# Mutations at a nanobody interface with a PadR domain protein

Target sequence: MRREMTYLSRIEEILLLAIWKLKENAYGIAIRRQVEKDTGISWLSEAIYAPLSRLKDKGYVTSIKAQRSTEKGGRPRIYYQLSPSGLGKLASLQKVNQSLWEGVPDLKKAAENG

Starting nanobody (VHH) sequence: QVQLVETGGGLVQPGGSLRLSCTASGFDFSYYWGTWYRQAPGKQRELVAVISSSGGITNYTDSVRGRFTISRDNTKNMVYLQMNSLKPEDTAVYYCNVQGAASWGQGTQVTVSS

Co-folded model of the target and the binder:
Amino acid sequence: MRREMTYLSRIEEILLLAIWKLKENAYGIAIRRQVEKDTGISWLSEAIYAPLSRLKDKGYVTSIKAQRSTEKGGRPRIYYQLSPSGLGKLASLQKVNQSLWEGVPDLKKAAENG
Amino acid sequence: QVQLVETGGGLVQPGGSLRLSCTASGFDFSYYWGTWYRQAPGKQRELVAVISSSGGITNYTDSVRGRFTISRDNTKNMVYLQMNSLKPEDTAVYYCNVQGAASWGQGTQVTVSS
Repeated sequence: MRREMTYLSRIEEILLLAIWKLKENAYGIAIRRQVEKDTGISWLSEAIYAPLSRLKDKGYVTSIKAQRSTEKGGRPRIYYQLSPSGLGKLASLQKVNQSLWEGVPDLKKAAENG
Repeated sequence: QVQLVETGGGLVQPGGSLRLSCTASGFDFSYYWGTWYRQAPGKQRELVAVISSSGGITNYTDSVRGRFTISRDNTKNMVYLQMNSLKPEDTAVYYCNVQGAASWGQGTQVTVSS
């Protein structure tokens, strides 16, 4: 079990979620926009590309050059997707996150009443 | 257990057609991009075609573009490759997969010769 325990950085986890939410539409600009939507933070390309590369090295994400069949004259894009192991990792992280937040009340209400 | 079964190969004359089929068990193709690869004797396995999880985004290697069409039927958990205008250089064992999967099927032999 020790060798199977892999922690992702916060941005890596956010990227897996962004790719999942985008389904088949997870190309560079779309991923960046989704991350900005999810975090409220504007991200530089380097801040997205390096963790994507690490996720690919870990086997959690793959990429492929492709294009929509309905686009005439359109340029191919690089699309990202979760591998089977990547989807499994995201599901595992979802369970861990649920456990970590168990017993924590609505902190916004607690902060408003303090 | 993920199992991939390729069918539809055979011997055809130059200019002929074949339709390959790919079925999977142990997982749902609809979550993943489908792929076809081929391997000629003494050569590395090469990507032939990819299709997005819904079927709306595709790509092909240059040597087959315009002659091959990848498609899928998610209700049957199947991916297909329609091969037209076959040439001797298309002779290979053809494999289907999902992007990032570690296991391969047996493949199906396609032989194009007069």

The target is a transcription regulator PadR N-terminal domain-containing protein from Candidatus Aminicenantes bacterium. The site spans its strand residues Ile64 to Arg68, Tyr79 and Gln81, bordered by Glu24 and Ser69 in loops and Pro84 in a helix. The binder's CDR2 pairs with the target backbone at Gln67 and Ser69, while Trp33 of CDR1 lies across the strands. Numbering is sequential along each chain, not by an antibody scheme.

All structures and effects described here are expectations from a structure prediction model, not measurements, and real binding may differ. Each candidate is built on and compared with the running best, which changes only when a mutation is carried forward.

## CDR2 along the target strands

I57N, in CDR2, is predicted to be deleterious. The binder's Ile57 rests against target Glu24, Ala66, Gln67, Arg68 and Tyr79. Asparagine adds hydrogen bonds to Tyr79 and the Arg68 backbone but leaves Glu24 and Ala66, suggesting that polar bonds do not repay the lost packing.

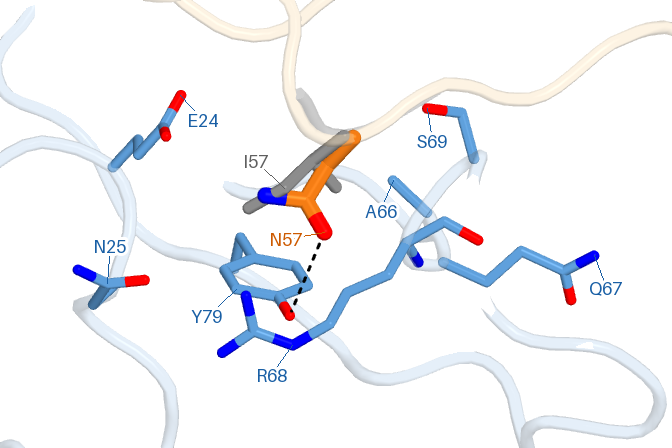
I57N, with the old side chain in gray, the new one in orange and target residues, including Glu24, Arg68 and Tyr79, in blue. In every panel, a dashed line is a polar contact in that particular model; the text follows the consensus of the predictions, so the two can differ.

I57L is predicted to improve binding and is carried forward. Leucine gives up target Ala66 but retains Glu24, Gln67, Arg68 and Tyr79, and binder Val98 gains contact with target Pro84. Leucine is similarly hydrophobic but branches farther from the backbone, which may fit this surface better.

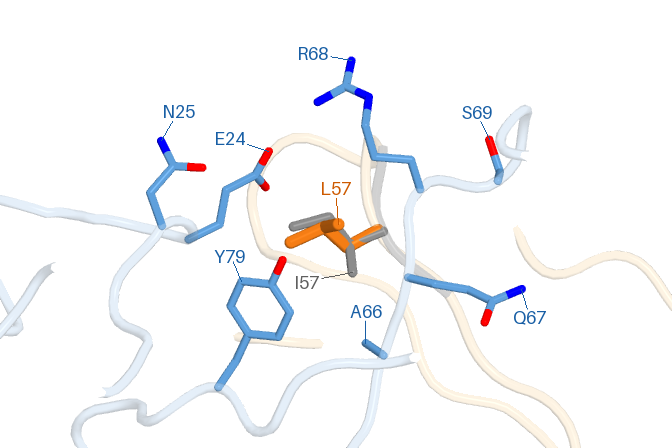
I57L beside target Glu24, Gln67, Arg68 and Tyr79.

With L57T, predicted affinity is much lower. Threonine touches target Ala66, but both it and binder Trp33 lose target Glu24, and CDR1 contacts rearrange. Like asparagine, it is probably too short and polar for this position.

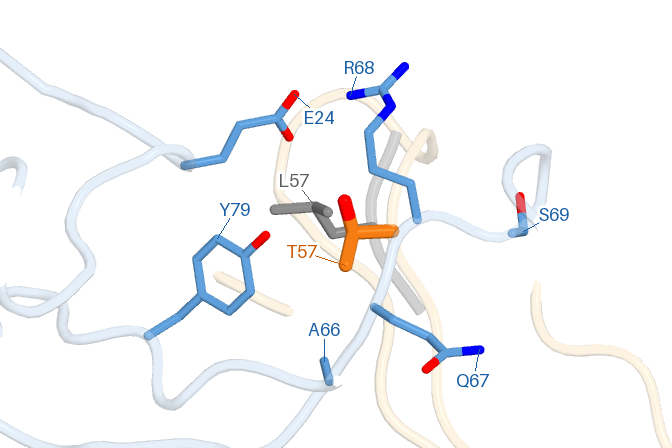
L57T with target Glu24, Ala66 and Tyr79.

The CDR2 combination S52D, S53N, S54D and G56L is predicted to destabilize the complex severely. No reliable pose emerges, so new contacts cannot be assigned. Binder Ser52 and Ser54 normally hydrogen-bond to target Glu24, and aspartates would plausibly repel it, although no mutation is isolated.

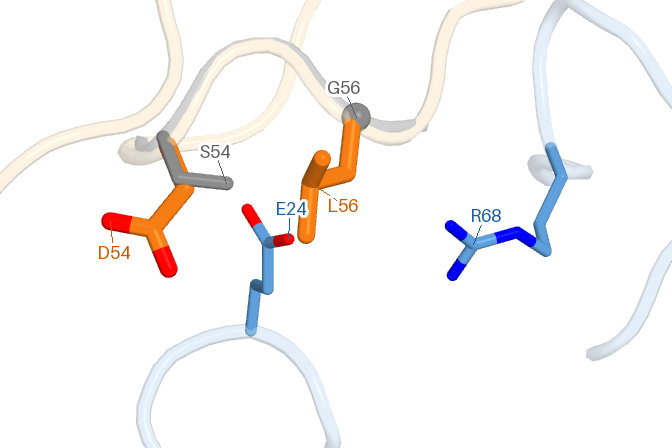
G56L and S54D laid onto the earlier design's pose, near target Glu24 and Arg68.

N59D weakens predicted binding. The binder's Asn59 hydrogen-bonds to the backbone of target Lys65, whereas aspartate, lacking a side-chain donor, bonds to that of Gln67. This switch may disturb CDR2, since the backbone bond between binder Gly56 and target Ser69 also disappears.

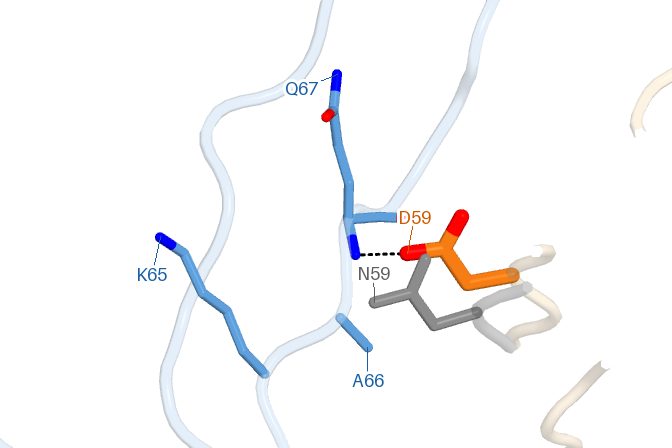
N59D alongside target Lys65, Ala66 and Gln67.

## The CDR2 turn and its surroundings

S54W is predicted to be neutral and is not retained. Tryptophan keeps the backbone hydrogen bond to target Glu24 and trades serine's hydroxyl bond for packing against Lys23 and Glu24. The gain and loss may roughly cancel.

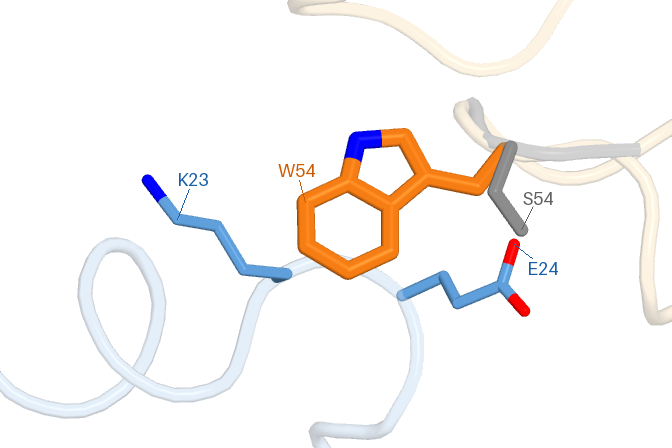
S54W next to target Lys23 and Glu24.

G55E is predicted to impair binding. Binder Gly55 only grazes target Glu24, and the glutamate bonds to target Ser69 through its backbone, leaving its charge without a partner. Binder Tyr31 and Tyr32 lose target Leu87, and Trp33 loses target Glu24, so the cost may be indirect.

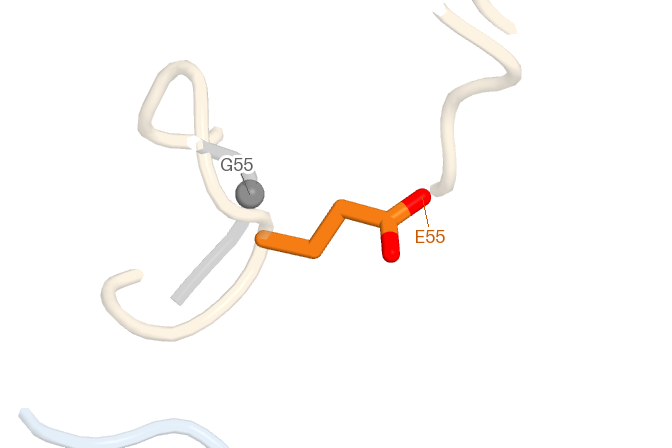
G55E, with no target residue close enough to be drawn.

Together, Y31K, S52N, S54R and T58Y give much lower predicted affinity. The pose shifts, and binder residue 31 exchanges target Trp20 and Leu87 for Lys23. Binder Tyr58 keeps the backbone pairing with target Gln67, but positions 52 and 54 lose their hydrogen bonds to target Glu24. Any of these changes could contribute.

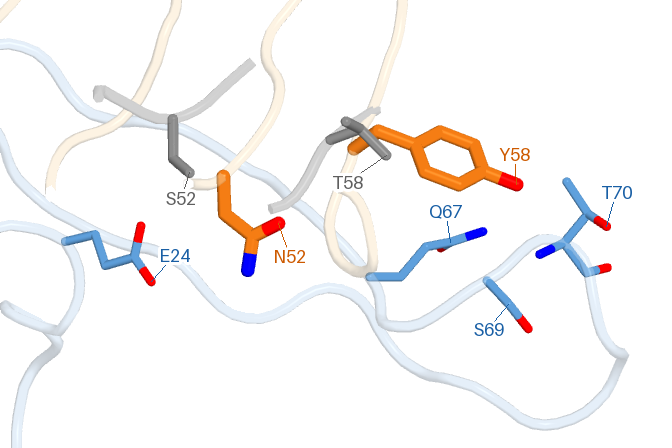
T58Y and S52N with target Glu24, Gln67 and Ser69.

S54T is predicted to be beneficial and joins I57L in the running best. Threonine preserves serine's backbone and hydroxyl bonds to target Glu24 and adds packing against it, presumably through the extra methyl group. Binder Gly55, Gly56 and Thr58 also gain contacts with target Ser69, suggesting a better-seated turn.

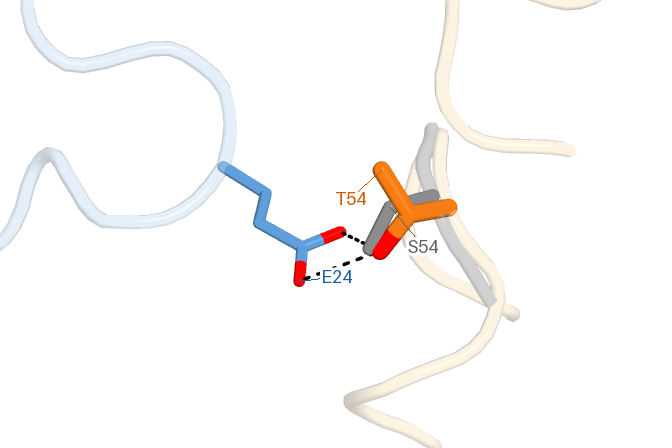
S54T beside target Glu24.

## CDR3 and CDR2 at the edges of the site

The candidate carrying S53R, G55Y, G56A and G100N is predicted to bind far more weakly. Binder Arg53 brings a positive charge near target Lys23, and positions 55 and 56 lose some backbone bonding to target Ser69. In CDR3, Asn100 meets target Thr62. Repulsion and a less adaptable turn are both plausible causes, but they cannot be separated.

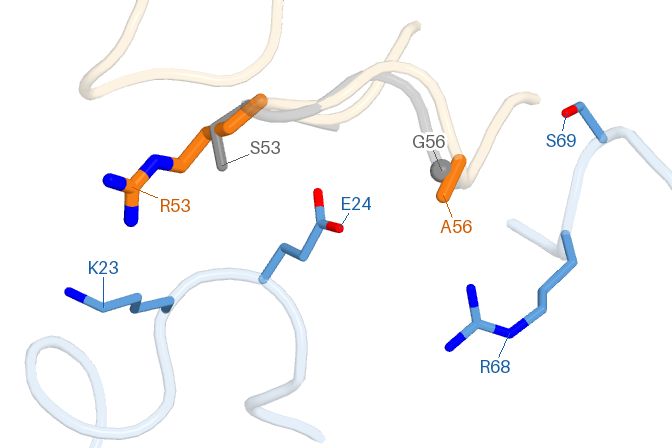
G56A and S53R with target Lys23, Glu24, Arg68 and Ser69.

G100F is predicted to be strongly deleterious. Where glycine makes only glancing contact, phenylalanine lies against target Thr62, Gln81, Ser83 and Pro84. However, binder Trp33 and Leu57 lose target Glu24, and binder Tyr32 loses target Leu87. In this background, accommodating the ring may compromise packing elsewhere.

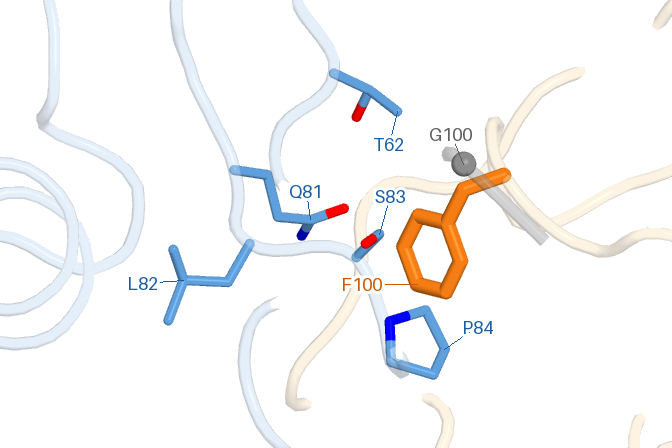
G100F among target Thr62, Gln81, Ser83 and Pro84.

Predicted affinity falls sharply with G55P. The backbone bond from binder position 55 to target Ser69 disappears, as does the packing of binder Thr54 against target Glu24. Alongside the glutamate and tyrosine candidates, this suggests that the turn relies on glycine's conformational freedom.

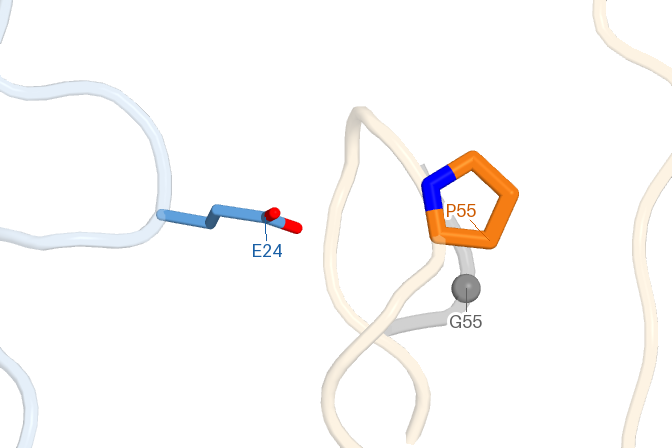
G55P near target Glu24.

Combining S52A, L57F, N59Q and V98K is predicted to impair binding greatly. The binder cannot be placed with confidence, so the cause is uncertain. The mutations remove a hydroxyl that bonds to target Glu24, enlarge side chains facing the strands and put a charge where valine meets target Pro84.

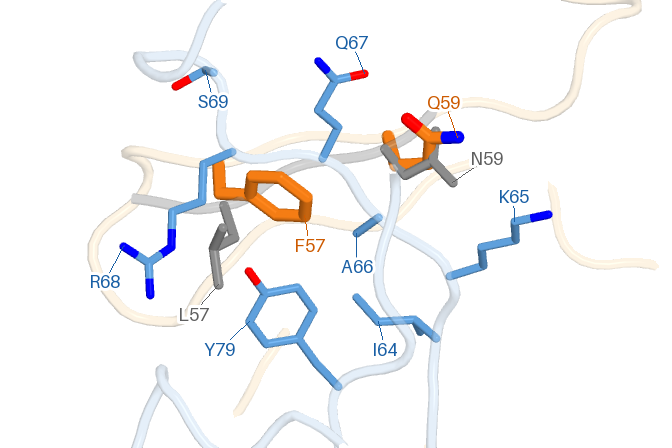
L57F and N59Q with target Ile64 through Ser69 and Tyr79.

## CDR1 and neighboring loops over the strand face

F29A, W33F, T54S and L57N are jointly predicted to destabilize the complex markedly. Binder Phe33 still covers target Ile64, Tyr79 and Gln81, but positions 33, 54 and 57 all lose their hold on target Glu24. Binder residue 29 has no stable target contact before or after. The changes at 54 and 57 remove earlier gains and probably contribute.

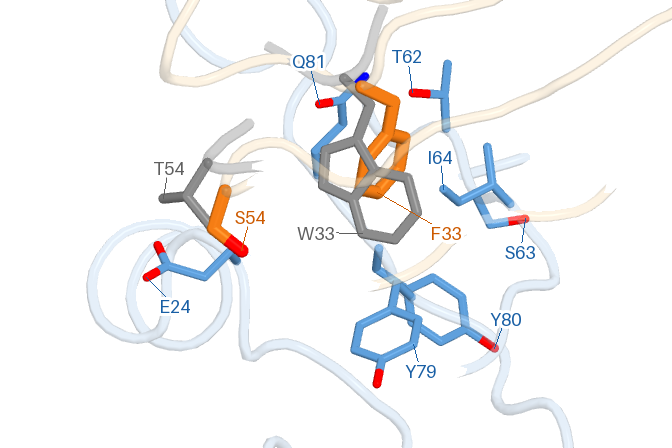
W33F and T54S with target Glu24, Ile64, Tyr79 and Gln81.

W33F, G56E, Q99P and G100W are jointly predicted to stabilize the complex, and all are carried forward. Binder Phe33 gives up target Ala66, retains Glu24, Ile64, Tyr79 and Gln81, and adds a backbone hydrogen bond to Gln81. Binder Glu56 forms a salt bridge with target Arg68, although it also lies near the like-charged Glu24.

In CDR3, Pro99 touches target Thr62 as the glutamine does, and Trp100 rests on target Ser83 and Pro84. Binder Tyr31 gains hydrogen bonds to target Gln81 and Leu82. Unlike G100F, this combination fits a ring at position 100 without sacrificing packing on Glu24, though no single mutation can be credited.

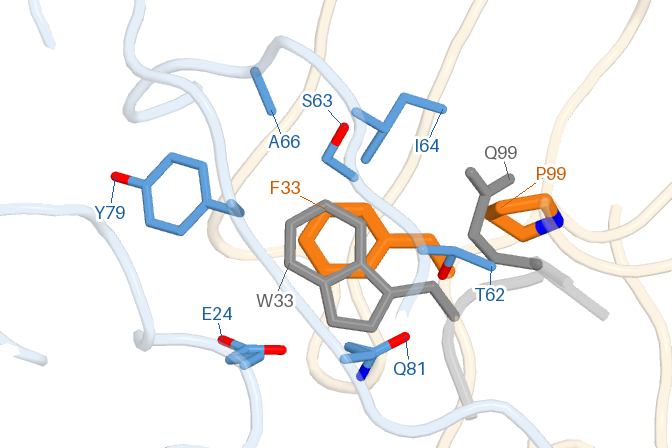
W33F and Q99P with target Thr62, Ile64, Tyr79 and Gln81.

F33L makes predicted binding much weaker. Leucine keeps contact with target Ile64 and the backbone bond to Gln81, but no longer packs against Glu24, Tyr79 or Gln81. A broad aromatic ring, whether phenylalanine or tryptophan, appears necessary to span this face.

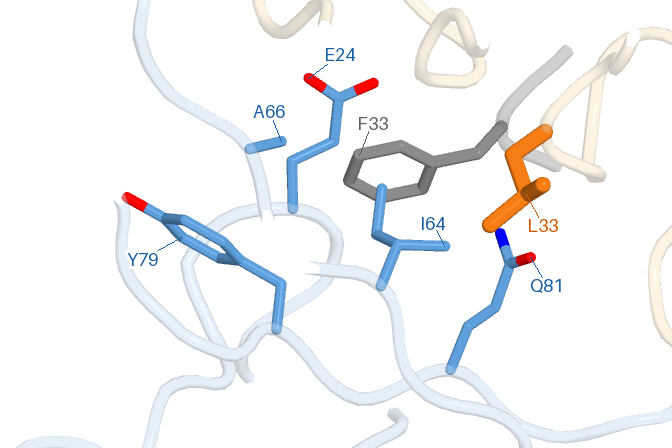
F33L facing target Glu24, Ile64, Tyr79 and Gln81.

## CDR2 beside target Arg68 and Ser69

E56T leaves predicted affinity about the same and is not adopted. Threonine loses the salt bridge to target Arg68 but replaces the nearby like charge with a hydrogen bond to target Glu24, which may compensate. Backbone pairing with target Ser69 persists.

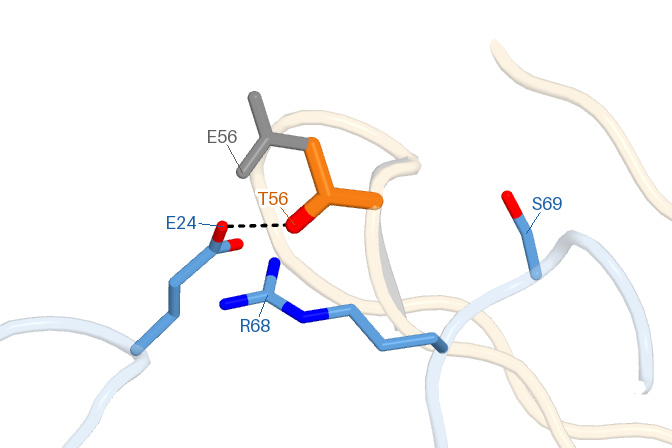
E56T near target Glu24, Arg68 and Ser69.

E56G is predicted to be neutral, so the running best keeps Glu56. Glycine loses both the salt bridge and the like-charge contact while preserving the backbone bonds to target Ser69. The backbone thus seems to matter most here, and the earlier combined gain probably arises among W33F, Q99P and G100W.

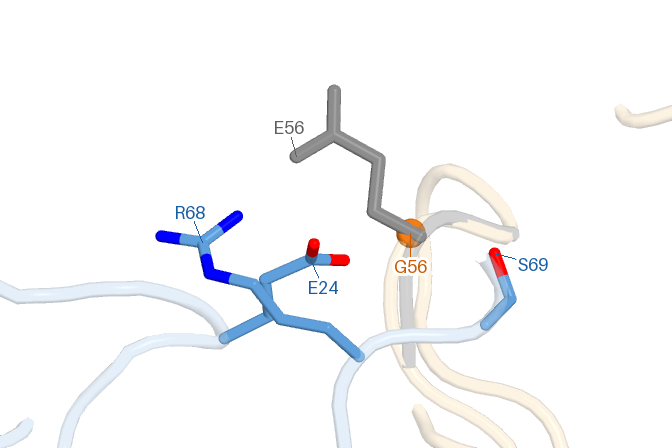
E56G with target Glu24, Arg68 and Ser69.

## The interface as a whole

The overall best design carries W33F, S54T, G56E, I57L, Q99P and G100W. Its predicted binding is far stronger than that of the starting nanobody, and its interface is modelled with confidence.

Final sequence: QVQLVETGGGLVQPGGSLRLSCTASGFDFSYYFGTWYRQAPGKQRELVAVISSTGELTNYTDSVRGRFTISRDNTKNMVYLQMNSLKPEDTAVYYCNVPWAASWGQGTQVTVSS

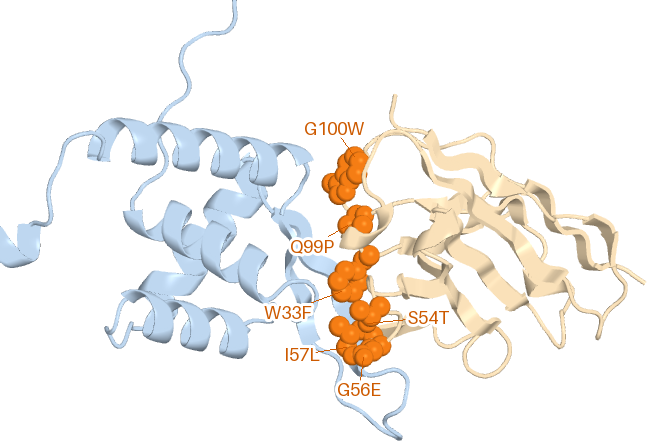
The whole final complex, with the target in pale blue, the binder in pale orange and side chains that differ from the start as orange spheres.

The predictions favor a binder that covers the strand face while holding target Glu24. That means an aromatic residue at binder position 33, leucine at 57, and small hydroxyl side chains at 52 and 54, with threonine preferred at 54. Glycine at 55 and asparagine at 59 appear to support the backbone pairing of binder residues 56 and 58 with target Ser69 and Gln67. Position 56 accepts glutamate, threonine or glycine. At the other edge, binder Tyr31 engages target Trp20, Gln81 and Leu82, while Trp100 is supported only in combination with Phe33 and Pro99.

The predictions disfavor short polar residues at binder position 57, leucine at 33, aspartate at 59, replacing Gly55, and introducing phenylalanine alone at 100. Less certainly, they also argue against aspartates at 52 and 54, next to target Glu24.